# Nanobody variants against the flagellar export chaperone FlgN

The target was FlgN from Alteromonadaceae.

Target sequence: MSDMRDALNQQQQQLKQLSLVLENELALISARNADALMKLLEDKESLLNDIAEQDRLIARLYPAQEDKHAFEDDIQLIDKLLEECRYRTDINQKAVEQGQLRLAHLRNMIVESRAKESMTYDKTGQTHSGNKGKGISA

Starting nanobody, numbered sequentially along the chain: DVQLQASGGGSVQAGGSLRLSCVASQNISSFRFLGWYRQVPGSQRERVALIYAGVILYAGSVEGRFTISRDNAKNSIYLQMNNLKPEDSAVYYCRAAGLAEYWGQGTQVTVSS

Predicted starting complex, target first:
């Protein structure tokens, strides 16, 4: 169905945009540009909301599809694009933890933004190391 | 962090059934991908079933025999496995993924002739 394919393609584009936002986030953390970082974090939050709304659209379109296997490759690409976003998110969190961003408020915003996306947060406050990110996409 | 606890594996005769459960320590409602994978020693882990934004997909080898489901209130993912075959024998892993990725510890399924 073209509507379903279009919705999945839009999700792919949104995740490509998120990867670019995450790349810019690292650059602004490293440059310690607080004003630009604050504006980027607002754009990131808006994009994550758009991604969540696209999920709902996909869920609404799916029951009407006759050939549900027709979208397997599209969904695999989405999973791969999410893997790239997870990689960049982990790098950004490590940069914050290593003190590249002086302003504790902005560090907390980056950490809290990720935790709000997951709707879960370890009460102990432990962070993952390595290539796995913490949190849940919207 | 989210912890995933997989259970429900065991030994059954061919033609039998098992129900796998995966309980998350925290809310699963916002994970973009929920799924079950399996691995035989010496092989790569393969996808068995997934849920993505309401879309449900199965590997061709299990379609019609396996059913994935979720219960958001119990933070749980299930895999109902019917008409089991010896080739279904593997360690089964649950997965929850989005901007983070979590795997269960695995549960062994053994199907004998």
């Amino acid at each position: 169905m073209s509507d379903m394919r279009d919705a999945l393609n839009q999700q792919q584009q949104q995740l490509k945009q998120l990867s670019l936002v995450l790349e810019n986030e690292l650059a602004l953390i490293s440059a310690r540009n607080a004003d630009a970082l604050m504006k980027l974090l607002e754009d990131k939050e808006s994009l994550l909301n758009d991604i969540a709304e696209q999920d709902r659209l996909i869920a609404r379109l799916y029951p009407a599809q006759e050939d549900k296997h027709a979208f397997e490759d599209d969904i695999q690409l989405i999973d791969k694009l999410l893997e790239e976003c997870r990689y960049r998110t982990d790098i950004n969190q490590k940069a914050v933890e290593q003190g590249q961003l002086r302003l504790a408020h902005l560090r907390n915003m980056i950490v809290e933004s990720r935790a709000k996306e997951s709707m879960t947060y370890d009460k102990t406050g432990q962070t993952h190391s390595g290539n796995k990110g913490k949190g849940i996409s919207a | 962090d989210v912890q995933l606890q997989a259970s429900g594996g065991g030994s059954v005769q061919a033609g039998g059934s098992l129900r796998l459960s995966c309980v998350a320590s925290q809310n699963i409602s916002s994970f973009r991908f929920l799924g079950w994978y399996r691995q035989v020693p010496g092989s790569q882990r393969e996808r068995v079933a997934l849920i993505y934004a309401g879309v449900i997909l199965y590997a061709g080898s299990v379609e019609g025999r396996f059913t994935i489901s979720r219960d958001n209130a119990k933070n749980s993912i299930y895999l109902q496995m019917n008409n089991l075959k010896p080739e279904d024998s593997a360690v089964y892993y649950c997965r929850a993924a989005g901007l983070a990725e979590y795997w269960g510890q695995g549960t062994q399924v053994t199907v004998s002739s």

All structures and binding effects here were computed rather than measured, and may be mistaken.

## R95E + G98L

In CDR3, Arg95 formed a salt bridge with the target's Asp79 while lying near its Arg86, and the backbone of Gly98 hydrogen-bonded to that arginine. In the predictions, the R95E + G98L variant looked like a far worse binder than the parent sequence. The nanobody docked differently, with Glu95 pairing with the target's Arg56 and Leu98 finding no lasting partner. Reversing the charge opposite Asp79 may have dislodged it, though the two mutations were not separated.

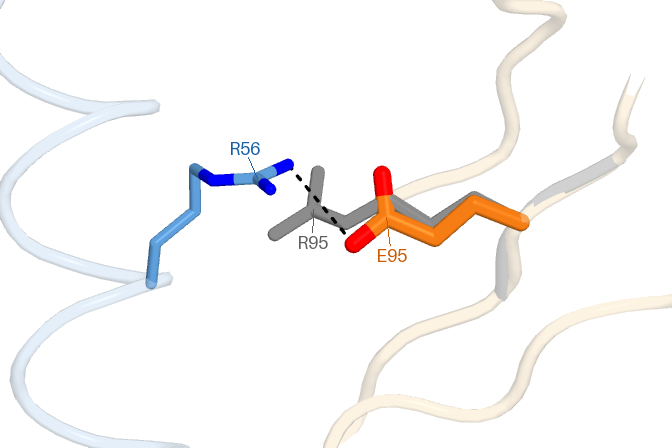
R95E near the target's Arg56, with the old binder overlaid on the new pose, the old side chain in gray, the new in orange and target residues in blue. Each close-up shows one of several predicted models, with close polar atoms joined by dashes; the text follows the consensus of the predictions, so the two can differ.

## A53P + L57D

In CDR2, Ala53 rested against the target's Asp55, and Leu57 against its Glu72. A53P + L57D was flagged for a large predicted affinity loss. The complex could not be modelled reliably. Proline may have strained the loop, or aspartate may have been repelled by Glu72.

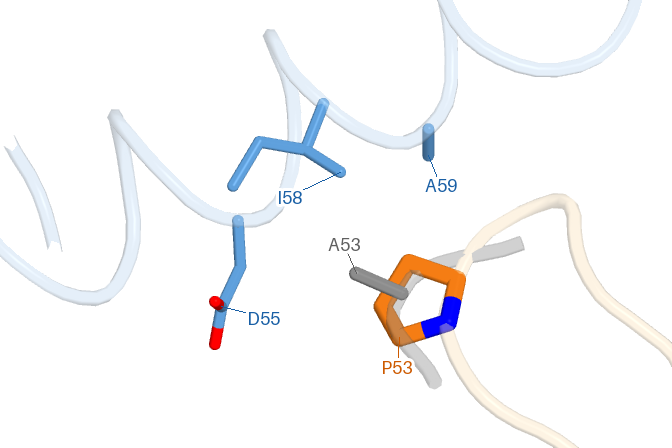
A53P with the target's Asp55, Ile58 and Ala59.

## S30N + F31L

Ser30 of CDR1 grazed the target's Glu117, Ser118 and Met119, while Phe31 had no consistent contact. For S30N + F31L, the computed binding verdict was neutral, and the parent sequence was kept. Neither new residue engaged the target, and framework Arg47 lost its packing against the target's Glu72. Both positions probably contributed little to the interface.

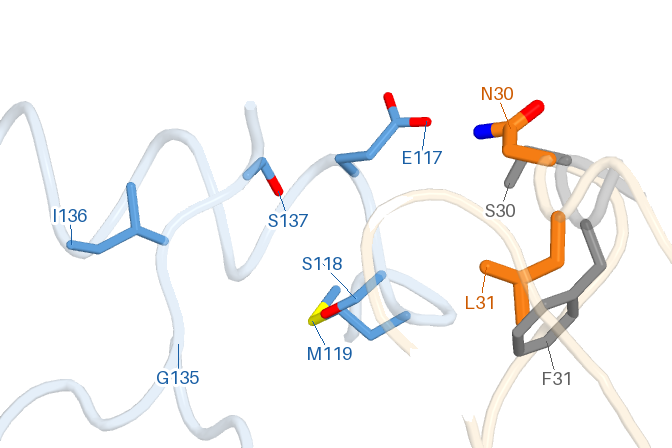
S30N + F31L with target residues including Glu117, Ser118 and Met119.

## A100R

Ala100 of CDR3 only brushed the target's Arg86. Introduced into this binder, A100R was a predicted setback for binding. Arg100 formed a salt bridge with the target's Asp90 but also approached its Arg114. The pose shifted, and the binder's Tyr52 lost its hydrogen bond to the target's Gln11. The new ion pair apparently did not offset these costs.

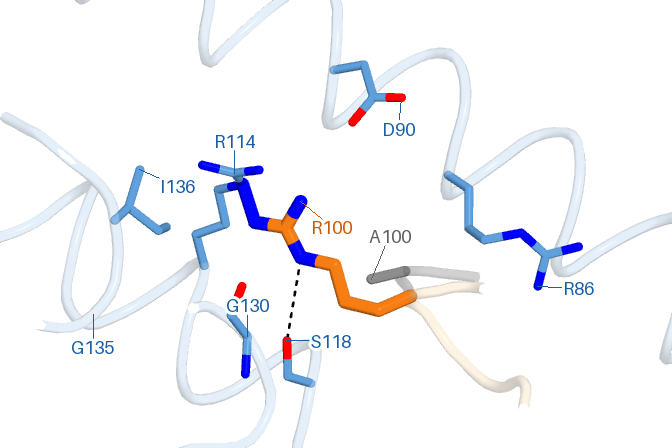
A100R with target residues including Arg86, Asp90 and Arg114.

## G54Y + I56Y

In CDR2, Gly54 lightly touched the target's Ala59 and Tyr62, and the backbone of Ile56 hydrogen-bonded to Tyr62. The modelled G54Y + I56Y variant looked like a much weaker binder than the parent sequence. Tyr54 lay against Ala59 and the backbone bond survived, but the pose moved. The binder's Tyr52 lost its packing with the target's Ile58, as did Arg47 with Glu72. The added bulk may have pushed the loop out of place.

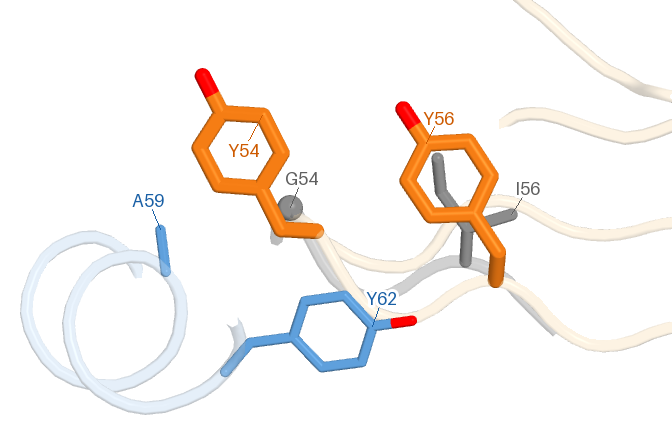
G54Y + I56Y with the target's Ala59 and Tyr62.

## L57E

Leu57 of CDR2 leaned on the target's Glu72. The flag on L57E was a large expected drop in affinity. No dependable binding geometry emerged. As with the earlier aspartate, an acid had replaced a hydrophobic residue beside a target glutamate, suggesting charge repulsion or lost packing.

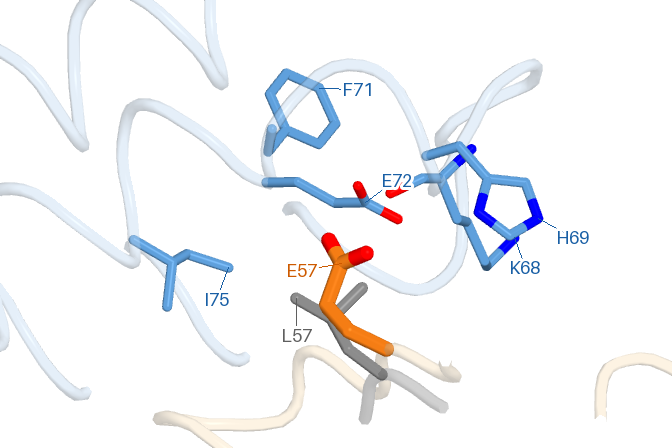
L57E with target residues including Lys68, Glu72 and Ile75.

## S29N + A100S

Ser29 of CDR1 had no persistent contact, and Ala100 of CDR3 skimmed the target's Arg86. The predicted binding verdict on S29N + A100S was unfavorable. In a shifted pose, Ser100 hydrogen-bonded to the target's Arg114, and the binder's Asn29 and Arg32 reached its Tyr121, the former only faintly. The binder's Arg47 lost its packing against the target's Glu72. These contacts did not clearly explain the decline.

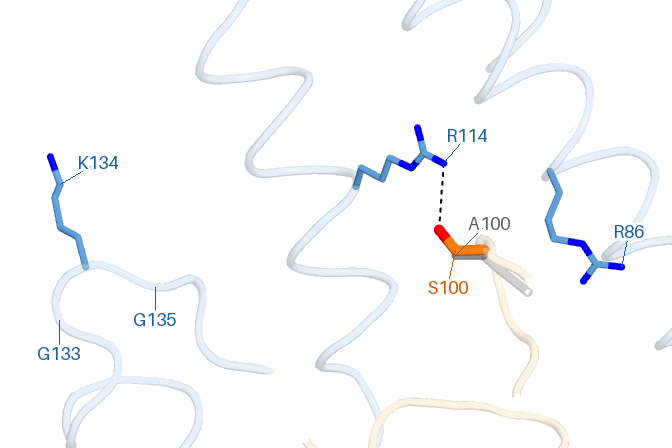
A100S with target residues including Arg86 and Arg114.

## R32M + L99F

Arg32 of CDR1 lay against the target's Asp55 and Leu82, forming a salt bridge with the aspartate. Leu99 of CDR3 touched the target's Glu117. Together, R32M + L99F were a computed improvement for binding, and this variant became the parent sequence.

As the pose adjusted, Phe99 settled among the target's Leu15, Leu18, Leu48, Ile51 and Leu82, with Met32 also against Ile51 and Leu82. The binder's Tyr52 gained contact with the target's Leu8, while Arg47 lost its packing against Glu72. Covering this hydrophobic patch between helices probably outweighed the lost salt bridge, although neither mutation could be credited alone.

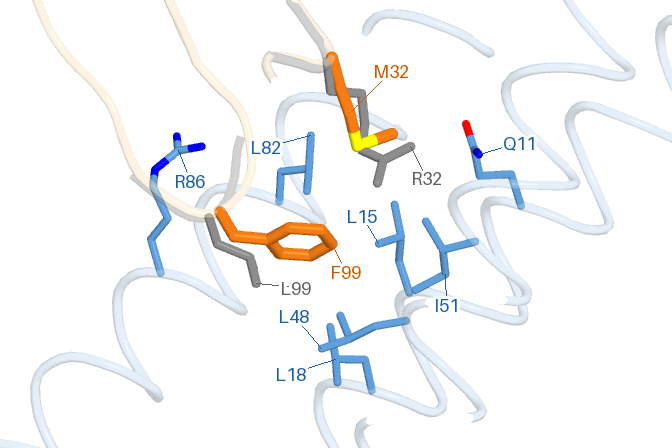
R32M + L99F with target residues including Leu15, Leu18, Leu48, Ile51 and Leu82.

## A100R on the R32M + L99F background

Ala100 of CDR3 still made only glancing contact with the target's Arg86. This A100R variant was predicted to bind less well than the parent sequence. Arg100 merely grazed Arg86, with no salt bridge this time. Adding positive charge near a target arginine may have hurt on both backgrounds.

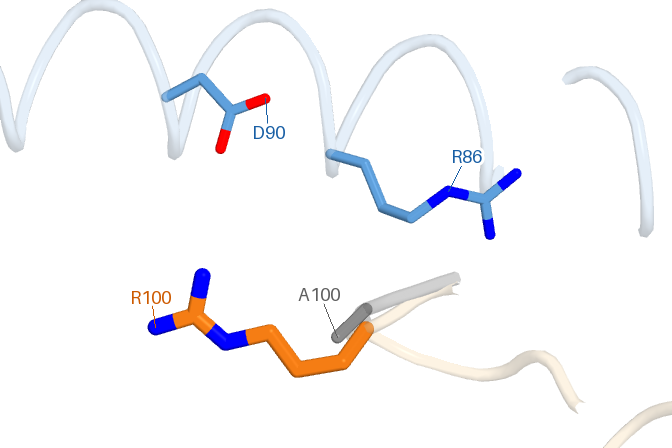
A100R with the target's Arg86 and Asp90.

## M32I

Met32 of CDR1 sat against the target's Ile51 and Leu82. M32I drew a flag for predicted affinity loss. Ile32 contacted the target's Asp55 and Tyr121 instead. The shorter, branched side chain probably could not follow methionine to the hydrophobic patch.

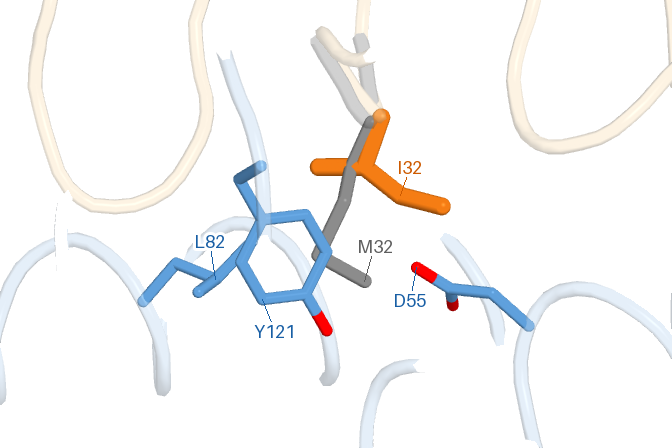
M32I with the target's Asp55, Leu82 and Tyr121, the old binder overlaid on the new pose.

## G98Y

Gly98 of CDR3 hydrogen-bonded through its backbone to the target's Arg86. For G98Y, the modelled binding verdict was unfavorable. Tyr98 kept that bond, added one to the target's Asp55 and lay against its Leu82, Thr120 and Tyr121, while the binder's Ser29 bonded to the target's Gln126. However, the pose moved, separating the binder's Met32, Ala53 and Leu57 from the target's Ile51, Ile58 and Ile75, respectively. Making room for the ring apparently cost more than its contacts returned.

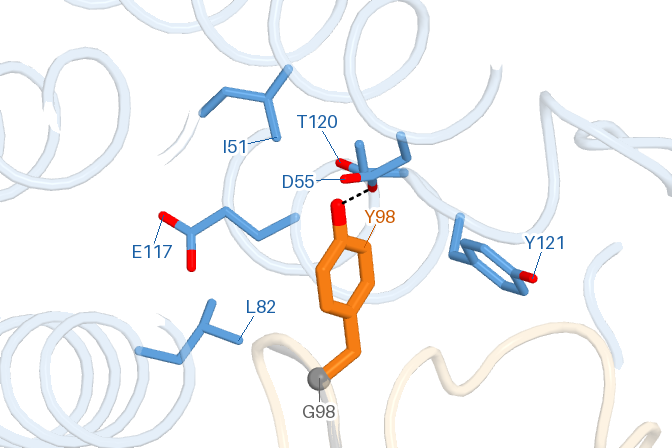
G98Y with target residues including Asp55, Leu82, Thr120 and Tyr121.

## Y52F

Tyr52 of CDR2 nestled among the target's Leu8, Ile58, Ile75 and Ile78 and hydrogen-bonded to its Gln11. In this binder, Y52F was a predicted improvement for binding and was carried forward into the parent sequence. Phe52 retained the hydrophobic contacts without the hydrogen bond. Burying a hydroxyl in such nonpolar surroundings had probably cost more than the bond supplied.

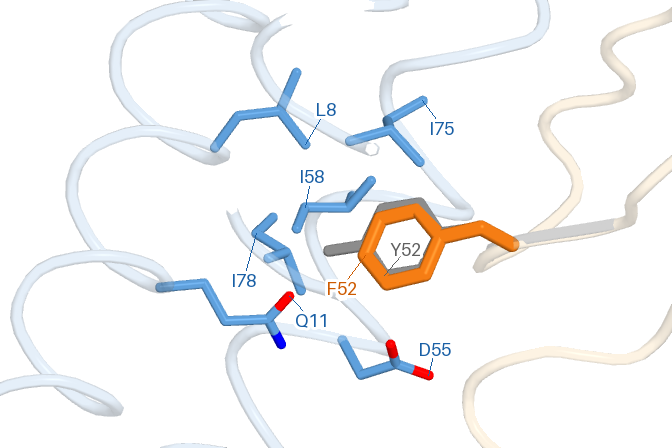
Y52F with target residues including Leu8, Gln11, Ile58, Ile75 and Ile78.

## F33Y

Phe33 of CDR1 lay along the target's Ile75, Ile78, Asp79 and Leu82. The F33Y variant looked, by prediction, like a far poorer binder than the parent sequence. Tyr33 kept these neighbors and added hydrogen bonds to the target's backbone at Ile75 and Asp79, so the contacts did not account for the drop. The hydroxyl may have been costly to bury against a helix whose backbone was already hydrogen-bonded.

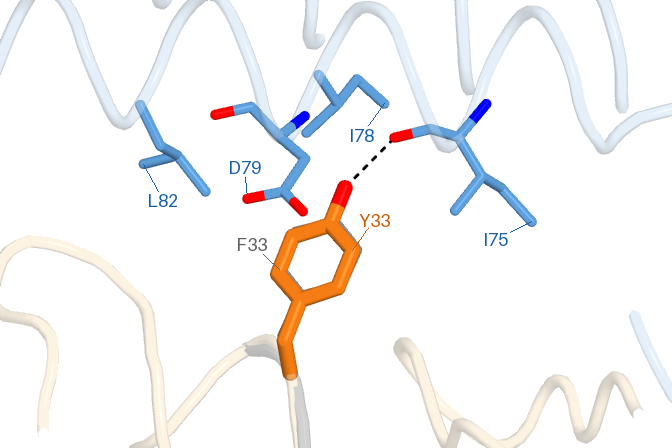
F33Y with the target's Ile75, Ile78, Asp79 and Leu82.

## A100G + Y102N

In CDR3, Ala100 lightly touched the target's Arg86, and Tyr102 had no regular partner. A100G + Y102N was flagged for a computed loss of affinity. The contacts were essentially unchanged and offered no explanation. Either mutation might have loosened the loop that carried Phe99.

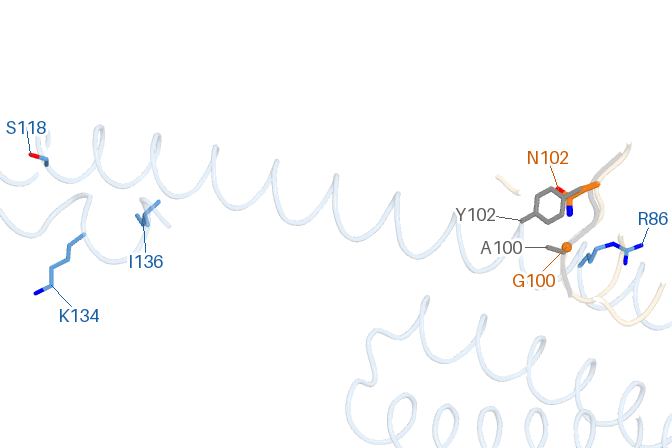
A100G + Y102N with target residues including Arg86 and Ser118.

## I56E

By this point, Ile56 of CDR2 only grazed the target's Tyr62. The predicted binding verdict on I56E was favorable, and the mutation joined the parent sequence.

Glu56 had no stable target contact, but the pose shifted. The binder's Phe52 and Ala53 gained packing against the target's Tyr62, and Val55 against its Pro63. Phe52 left the target's Ile78, and Val55 and Leu57 left its Ile75. The benefit was probably indirect, with a solvent-friendly side chain letting the loop resettle.

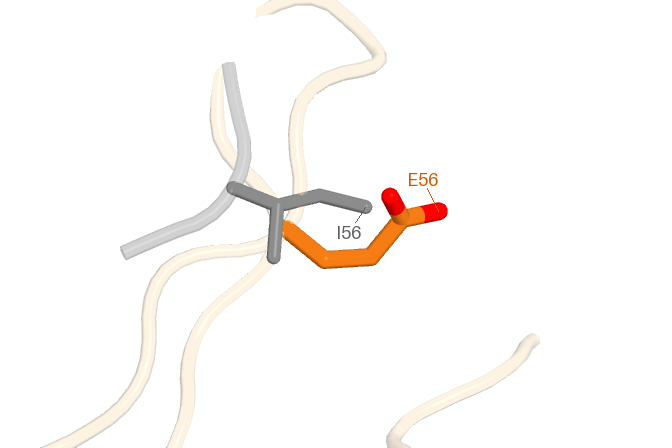
I56E, with no target residue close enough to be drawn.

## V55Y

Val55 of CDR2 contacted the target's Tyr62, Pro63 and Lys68. V55Y was a modelled setback for binding. Tyr55 spread across the target's Met4, Tyr62, Gln65, Lys68, Phe71 and Ile75, and the pose moved. The binder's Phe52 and Leu57 regained the target's Ile78 and Ile75, and Gly54 made a backbone bond to Tyr62. However, Phe52 and Ala53 came off Tyr62, and Leu57 came off Lys68. The larger ring seemed to undo much of the arrangement reached with I56E.

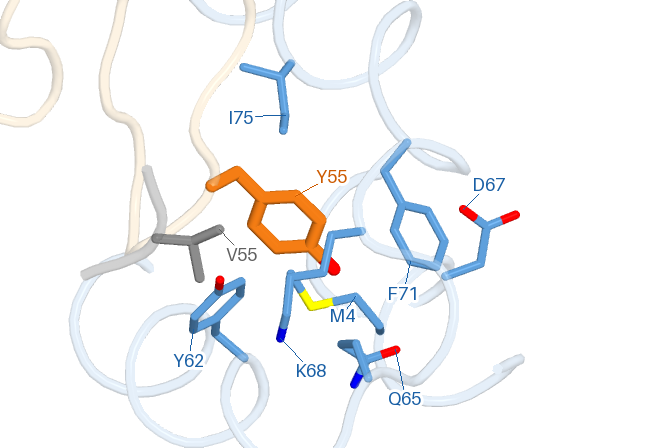
V55Y with target residues including Met4, Tyr62, Lys68, Phe71 and Ile75.

## F52E

Phe52 of CDR2 sat among the target's Leu8, Ile58, Tyr62 and Ile75. The F52E variant was expected to bind far more weakly than the parent sequence. Its position on the target was too uncertain to assign contacts. A site that preferred phenylalanine to tyrosine was probably even less able to accept a charge.

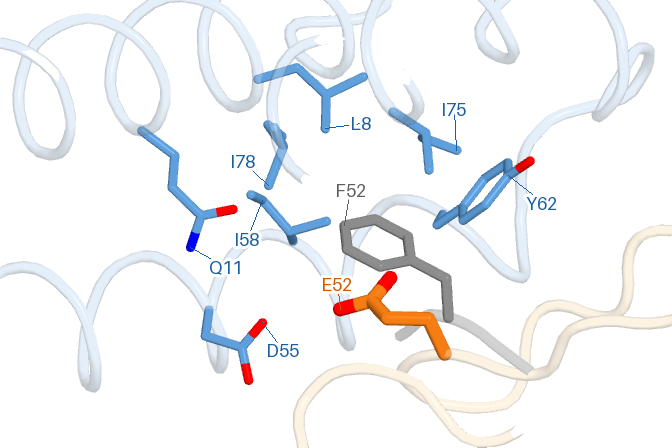
F52E overlaid on the earlier design's pose, with target residues including Leu8, Ile58, Tyr62 and Ile75.

## G98E

Gly98 of CDR3 still held its backbone hydrogen bond to the target's Arg86. The flag on G98E was a predicted affinity loss. Glu98 preserved the bond and touched the target's Leu82, but came near its like-charged Asp55. The pose shifted, and the binder's Met32 and Ala53 lost the target's Leu82 and Tyr62, respectively. Leucine and tyrosine here had also come with altered poses, suggesting little room for a side chain.

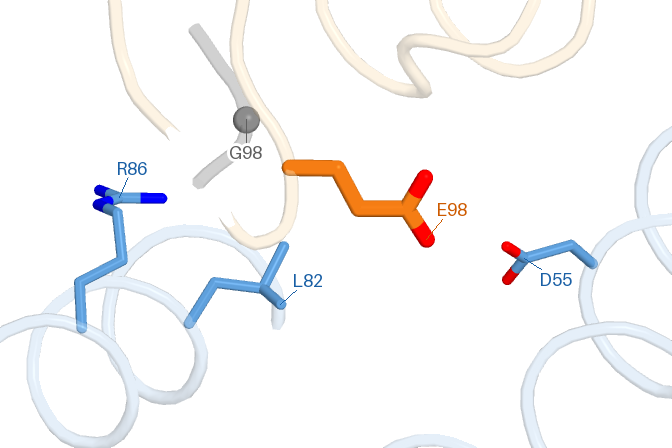
G98E with the target's Asp55, Leu82 and Arg86.

## The final sequence

The best design carried R32M + Y52F + I56E + L99F. It had a confidently modelled interface and was predicted to bind far better than the starting nanobody.

Final sequence: DVQLQASGGGSVQAGGSLRLSCVASQNISSFMFLGWYRQVPGSQRERVALIFAGVELYAGSVEGRFTISRDNAKNSIYLQMNNLKPEDSAVYYCRAAGFAEYWGQGTQVTVSS

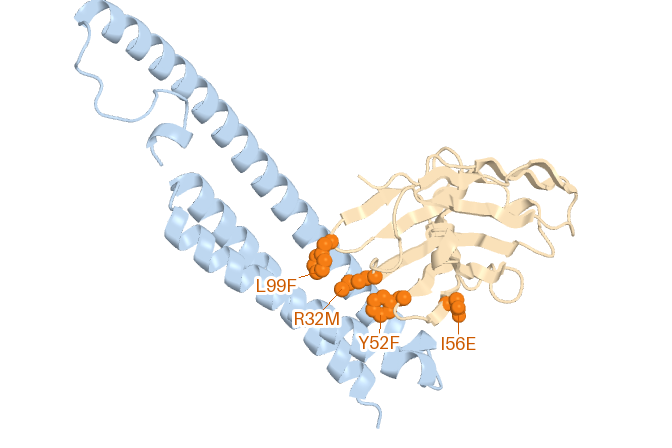
The final complex, with the target in pale blue, the binder in pale orange and the side chains that differ from the start as orange spheres.

## What FlgN wanted from a binder

The predictions favored nonpolar side chains on the target's hydrophobic helical surface. The binder's Phe99 covered the patch formed by Leu15, Leu18, Leu48, Ile51 and Leu82, Phe33 lay along Ile75 to Leu82, and Phe52 met Leu8, Ile58, Tyr62 and Ile75. At binder positions 33 and 52, phenylalanine was preferred to tyrosine, despite tyrosine's hydrogen bonds. At 32, flexible methionine, finally resting on the target's Asp55 and Leu82, was preferred to isoleucine.

Around this core, the favored design kept salt bridges from the binder's Arg47, Arg95 and Glu101 to the target's Glu72, Asp79 and Arg86, respectively, and a hydrogen bond from its Glu63 to the target's His69. It retained compact residues at Ala53, Gly54, Val55, Gly98 and Ala100, kept Leu57 hydrophobic, and took glutamate at position 56, away from the target.

The predictions argued against acids at binder positions 52, 57 and 98, arginine at 100, and tyrosine at 55 or 98. Extra contacts were not enough when they displaced the existing packing.